The target is a nitroimidazole reductase NimA-like FMN-containing flavoprotein from Actinomycetes, of the pyridoxamine 5'-phosphate oxidase superfamily.

Target sequence: MTTTPLSPTDRSRVRRHRDRQREDRAELHAVLDEALVAHLGRVVDGEPVVLPTLHARVGEVLYLHGSSGAASLRGDEPVCVTVTVLDGLVYARRWFTQSANYRSAVVRGRARRVTDTGEVLGALRALVTRVAPGQEDHAEPPSRRELAATAVIAVDLAEASVKARSGPPGDAEAVAAGDHRWAGVVGLATRVTGVTTCPALPADTPVPAHVPTG

Starting minibinder: NTYSLEEGLLVIEFPDINSRLAAYIEGKDKLVILYFADLSSEANYEKEIDKDDKEAQLKALEEIEEEQGVEFEDKGFIVKLLEELVKEWDKENQ

Folding the sequences together gives this model.
Amino acid sequence: MTTTPLSPTDRSRVRRHRDRQREDRAELHAVLDEALVAHLGRVVDGEPVVLPTLHARVGEVLYLHGSSGAASLRGDEPVCVTVTVLDGLVYARRWFTQSANYRSAVVRGRARRVTDTGEVLGALRALVTRVAPGQEDHAEPPSRRELAATAVIAVDLAEASVKARSGPPGDAEAVAAGDHRWAGVVGLATRVTGVTTCPALPADTPVPAHVPTG
Amino acid sequence: NTYSLEEGLLVIEFPDINSRLAAYIEGKDKLVILYFADLSSEANYEKEIDKDDKEAQLKALEEIEEEQGVEFEDKGFIVKLLEELVKEWDKENQ
């Protein structure tokens, strides 16, 4: 089995970590699989438009739900998709060195409207898995009518980049110069805050084991 | 390819007008025709016709054109695909 290196194009190349681009495909997949929201960028009537959307990766293809603001998408048009996972706030000693800890990906490509019903079904399953892990085997599969109503956009992962920052504030040398102000990292994570059973069900309906509880 | 006929569902994409047409057989003899004017999940047109009624198939396409303000480039080809859907359904269910 082989993996394709991340895109070698000038606009997708990681400038400070070029020797790691080919090693970063697993990192690309990890960020895409962890991020909860993607942003779809396009050009509409000569103007940039960026909209949040749901996404799911299957192999080297990124699927997007077509109804999330892509109503005028005309098929084979250029798009840019970004995802970000925010890992921390960096409290530096100087305004210039403030930063965040994060992992992000930028995918560049052309949007493809998915026509093949089998591909649509696979993408829909992946989207369900992405937003509600385990529910894809618990919930009812789509009817023919529901499948007919499902629109999916595909973007190939051939041209993508990953950028990340971790670690402490970047101005530690200031301490040797006498700057002893507090600096550090405030860690962040997205977490489950609770589970609310659908009000149409009895409140004591057992919550299935695949549902995260915190 | 801009169409798919699998699992008893016909889907035809019309990227130039950002729309799609779908059809399937419901029950024993009803052809359901759906039209989506954009990528939304809500049909802009829906009709059930007798699966063997070719005139009704063409009429449904003409109704879509009038109601949605669109023009299909090749209604004859669309009817041909609808007939293939019916033919495959008949082979598997009759």

Every structure and binding effect described here was computed, and none was measured.

We began with Glu13Met, on the binder's second strand, where the glutamate formed a salt bridge with the target's Arg113 and lay against its Thr115. Predicted binding improved over the starting design. Methionine packed against both residues, and the binder's Asp38 and Leu39 picked up contacts with target Ala71 and Ile153, respectively. Covering the hydrocarbon part of the arginine was perhaps worth more here than pairing with its charge. This became the working design.

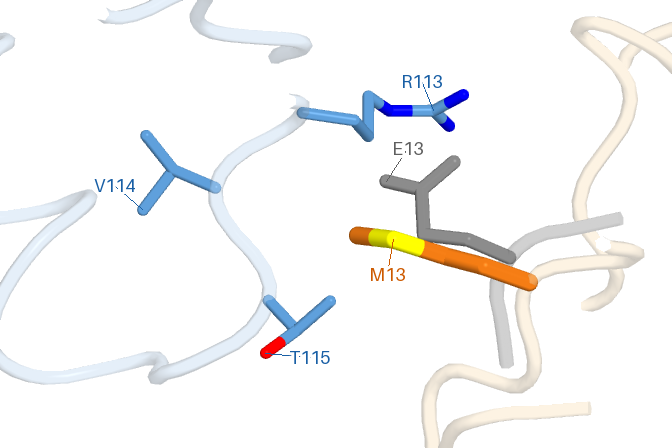
Glu13Met beside target Arg113, Val114 and Thr115, with the old side chain gray, the new one orange and the target's residues blue. Each close-up shows one of several predicted models, with close polar atoms joined by dashes; the text counts only contacts that most of the models share.

Next came Leu9Val + Leu39Asn. Leu9, on the same strand, touched the target's helical Leu147 and Ala148. Leu39, in a loop, touched target Gly66, Ala71, Leu73, Arg113, Ala151 and Ile153. Following these changes, predicted binding was enhanced. Valine added a contact with target Arg144, while asparagine hydrogen-bonded to the target backbone at Ala70, Ala71 and Leu73. An amide plausibly suited that exposed backbone, though neither change could be credited alone. We kept both.

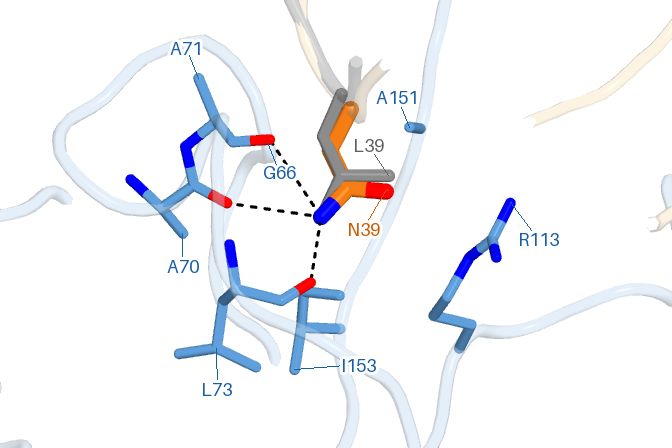
Leu39Asn among target Gly66, Ala70, Ala71, Leu73, Arg113, Ala151 and Ile153.

Asp38Glu + Ser40Ala flanked that asparagine. Asp38 rested on target Ala71, and Ser40 grazed target Ser67, Ala71 and Ala149. Computationally, this binder compared very unfavorably with the working design, and it could not be placed reliably on the target. The loop may have needed its short polar side chains to hold its shape, but either change could have been responsible. We dropped the pair.

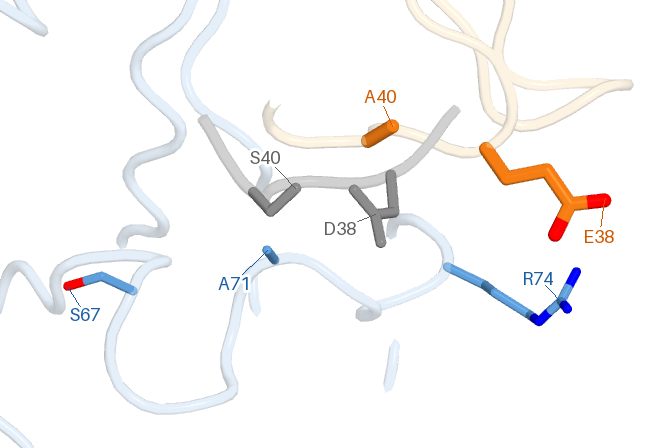
Asp38Glu + Ser40Ala near target Ser67, Ala71 and Arg74.

Leu34Ala shortened a fourth-strand residue that only brushed the target's Arg145 and Ala148. The change greatly destabilized the modelled complex, leaving no dependable binding arrangement. Such faint contacts hardly explained this, so the leucine may have supported the binder's own sheet. Leu34 stayed.

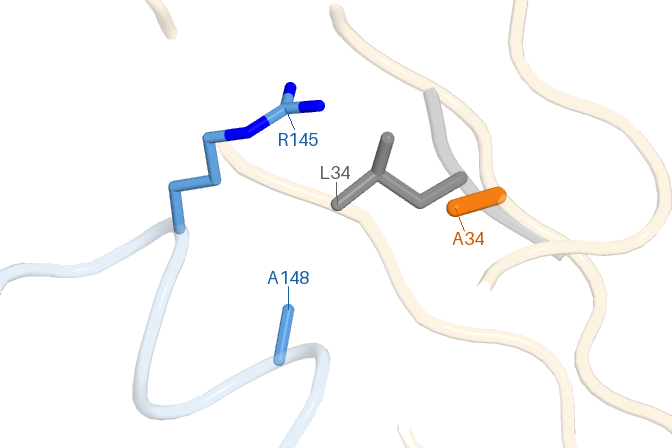
Leu34Ala near target Arg145 and Ala148.

Glu7Val + Ser41Val altered separate loops. Glu7 lay against target Thr117, Leu121 and Leu147, while Ser41 touched target Ala149 and made a backbone hydrogen bond to target Ser67. Predicted binding deteriorated sharply. Val7 no longer reached Thr117, Val41 lost the bond to Ser67, and the binder's Asn18 let go of target Arg113. Branched valines may have fitted these loops poorly, though their effects could not be separated. Neither was kept.

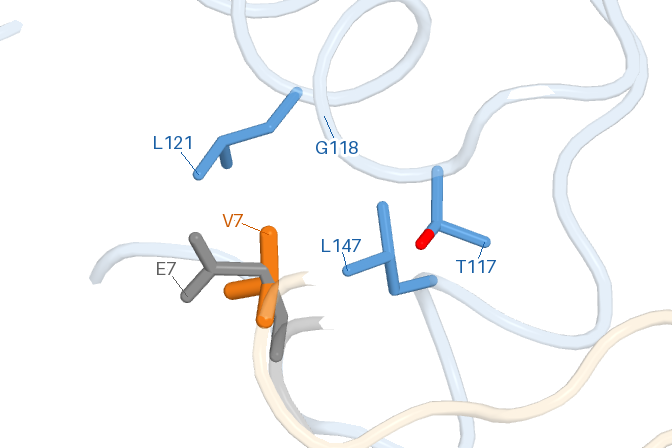
Glu7Val beside target Thr117, Gly118, Leu121 and Leu147.

We then tried Pro15Glu, at a loop proline that scarcely reached the target's Arg113. Binding was predicted to be enhanced. The glutamate formed a salt bridge with that arginine, probably supplying a charge partner while the binder's Met13 supplied the packing. It joined the working design.

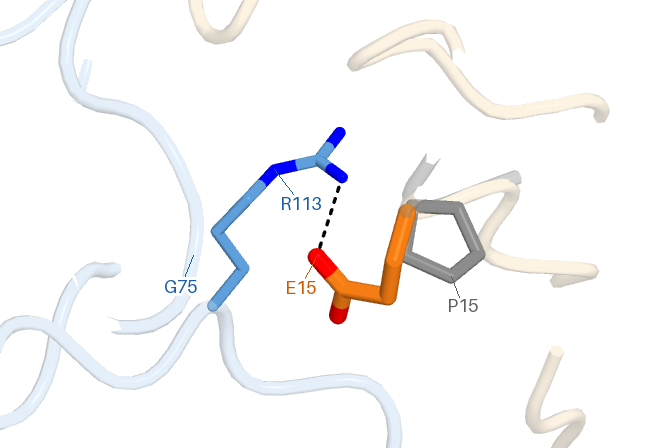
Pro15Glu near target Gly75 and Arg113.

Tyr24Phe removed the hydroxyl from a third-strand ring lying against target Arg144 and Arg145. In the calculation, this binder fared far worse than the working design. Phenylalanine kept those contacts and added target Ala148, but farther off, the binder's Asn39 lost hydrogen bonds to target Ala70 and Leu73, and its Ser41 lost the one to target Ser67. The hydroxyl may have helped set the binder's orientation. We retained tyrosine.

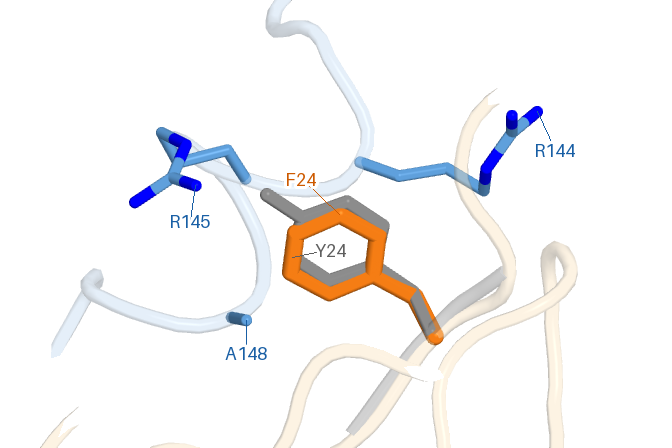
Tyr24Phe beside target Arg144, Arg145 and Ala148.

With Asn39Gly, we returned to the loop residue that hydrogen-bonded to the target's Arg113 and to its backbone at Ala70, Ala71 and Leu73. The computed complex was strongly destabilized. Glycine made only glancing contact with Ala71 and Arg113, and the binder's Met13, Ser19 and Ser41 also lost contacts. The asparagine apparently anchored its surroundings, which a flexible residue without a side chain could not do. It stayed.

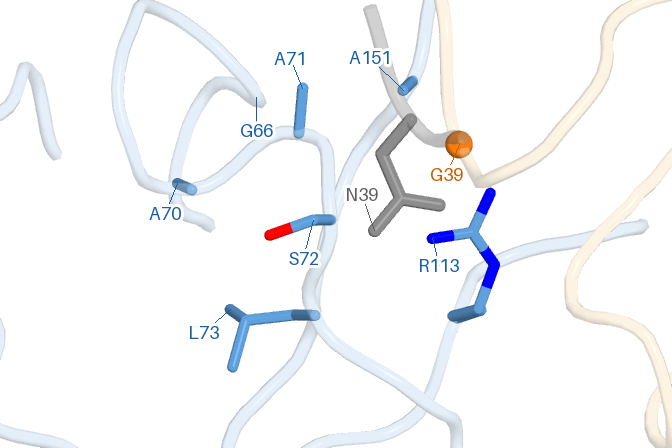
Asn39Gly with target Gly66, Ala70, Ala71, Ser72, Leu73, Arg113 and Ala151.

Glu7Tyr revisited the loop glutamate lying on target Thr117, Leu121 and Leu147. Predicted binding improved over the working design. Tyrosine gave up Leu147 but covered Thr117, Gly118 and Leu121, and the binder's Ser4 and Ser41 gained hydrogen bonds to target Thr117 and Ser67, respectively. A broad ring likely suited the flat patch that glycine leaves on a helix, which the earlier valine had not reached. We carried it forward.

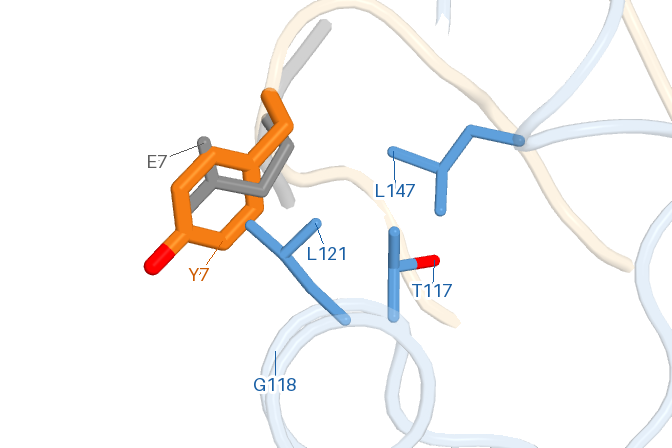
Glu7Tyr beside target Thr117, Gly118, Leu121 and Leu147.

Glu83Asp lay in the binder's second helix, where the glutamate had no lasting contact with the target. Following the change, predicted binding was essentially unaltered. Aspartate made no regular contact either, so the acid's length seemed unimportant. The working design stood.

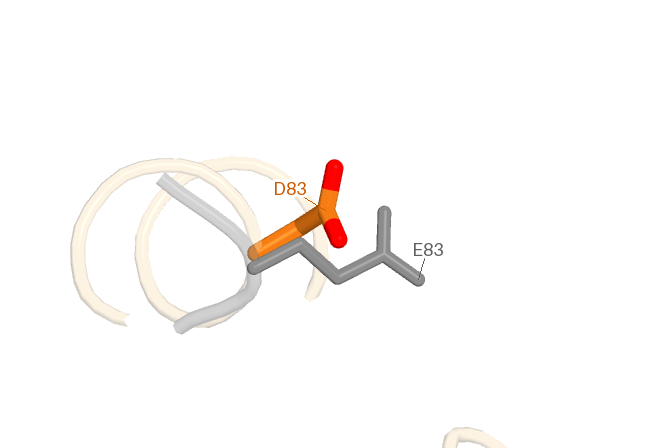
Glu83Asp, with no target residue close enough to be drawn.

Met13Glu restored the original residue where methionine packed against target Arg113 and Thr115. Computationally, the binder compared very unfavorably with the working design. Glutamate touched both and regained its salt bridge, yet the binder's Ser19 lost its backbone bond to Arg113, and its Ser41 lost a bond to target Ser67. As in the first round, nonpolar packing seemed to matter more here than charge pairing. We kept methionine.

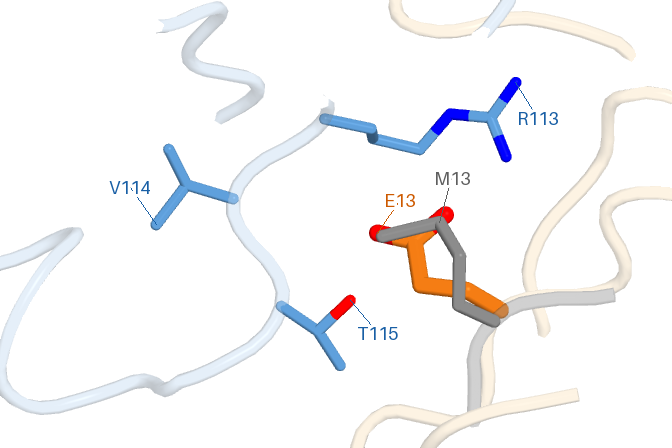
Met13Glu beside target Arg113, Val114 and Thr115.

Val32Met + Asp90Glu combined a fourth-strand valine that just reached target Arg145 with a helical aspartate that had no consistent target contact. The pair left the modelled complex about as stable as before. Neither new side chain engaged the target steadily, which probably explained the indifference. We adopted neither.

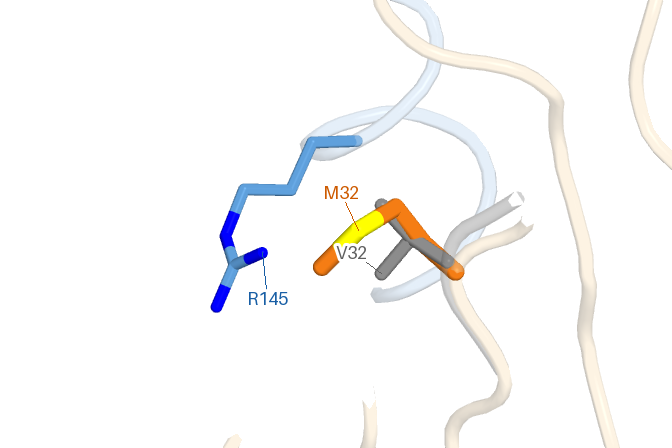
Val32Met near target Arg145.

Thr2Ser trimmed a first-strand residue that touched and hydrogen-bonded to target Thr115. Predicted binding held steady. Serine preserved both interactions, suggesting that threonine's methyl group contributed little. The working design kept Thr2.

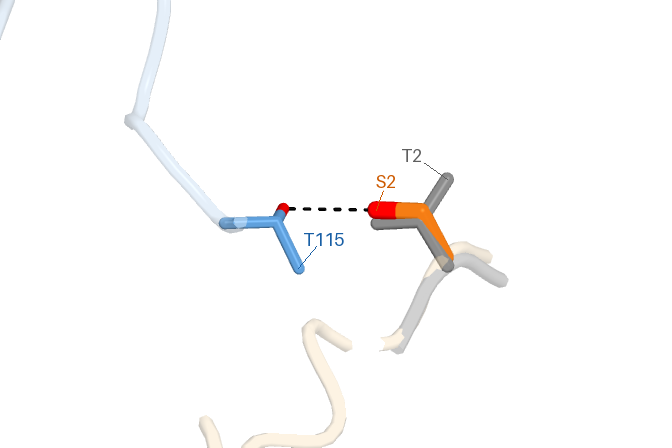
Thr2Ser beside target Thr115.

Glu71Lys reversed a charge in a binder loop that made no persistent contact with the target. Binding was predicted to be about the same. Lysine also stayed clear of the target, presumably too far away for its charge to matter. We left the glutamate in place.

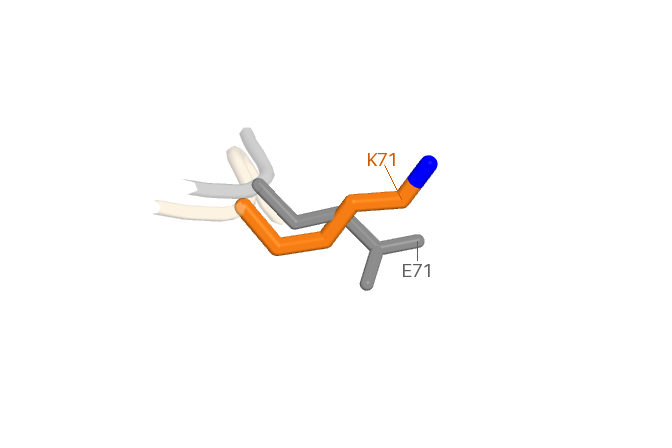
Glu71Lys, with no target residue near enough to be shown.

Phe36Ala removed a fourth-strand ring that covered the target's Ala148 and Ala149. The computed result was far less favorable than for the working design. Alanine made no lasting contact, and although the binder's Tyr24 and Leu34 now packed on Ala148, its Ser41 lost Ala149. Such small target residues probably needed a large partner to fill the space above them. Phenylalanine remained.

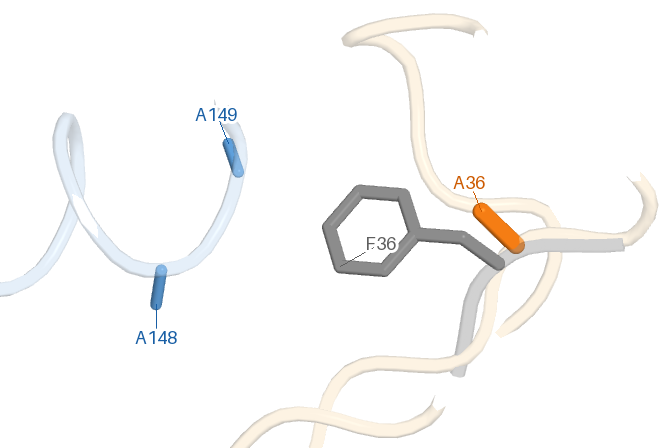
Phe36Ala beside target Ala148 and Ala149.

Ala22Met enlarged a third-strand residue that sat against target Ala148. The change severely destabilized the predicted complex, and no trustworthy placement emerged. Most likely there was no room for methionine where the sheet met the target's helix. We kept alanine.

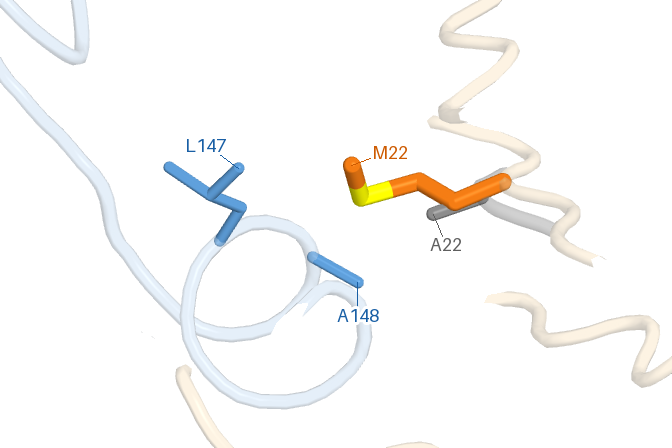
Ala22Met near target Leu147 and Ala148.

The best design overall therefore carried Glu7Tyr + Leu9Val + Glu13Met + Pro15Glu + Leu39Asn. It was predicted to bind far better than the start, with a confidently modelled interface.

Final sequence: NTYSLEYGVLVIMFEDINSRLAAYIEGKDKLVILYFADNSSEANYEKEIDKDDKEAQLKALEEIEEEQGVEFEDKGFIVKLLEELVKEWDKENQ

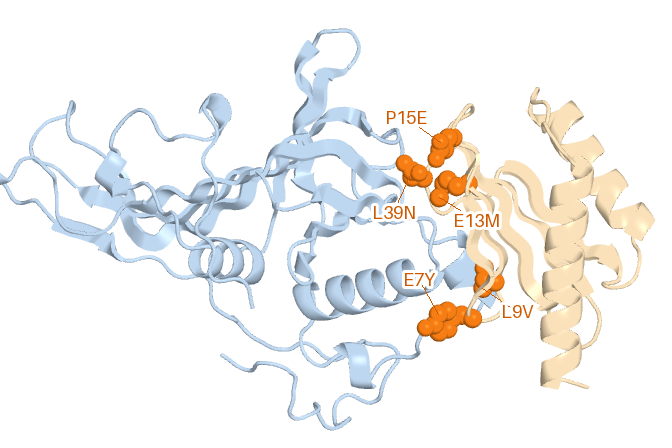
The whole final complex, with the target pale blue, the binder pale orange and the side chains that differ from the start as orange spheres.

So what did this target want? Against its helix around Ala148, the predictions favored a close fit from the binder's sheet: small Ala22, bulky Phe36, and Tyr24 with its hydroxyl, which hydrogen-bonded to target Arg145 in the final model. Over target Gly118 and Leu121, they favored an aromatic ring at binder position 7. Around target Arg113, they favored nonpolar Met13 and acidic Glu15, although the latter's salt bridge was not among the final model's contacts. Along the target loop from Ser67 to Leu73, they favored hydrogen bonding from the binder's Asn39 and Ser41, though position 41 was never changed alone.

The predictions argued against crowding binder position 22, stripping the side chains at 34, 36 or 39, removing the hydroxyl at 24, putting glutamate at 13, or altering Asp38 and Ser40 together. Changes away from the interface offered no computed gain.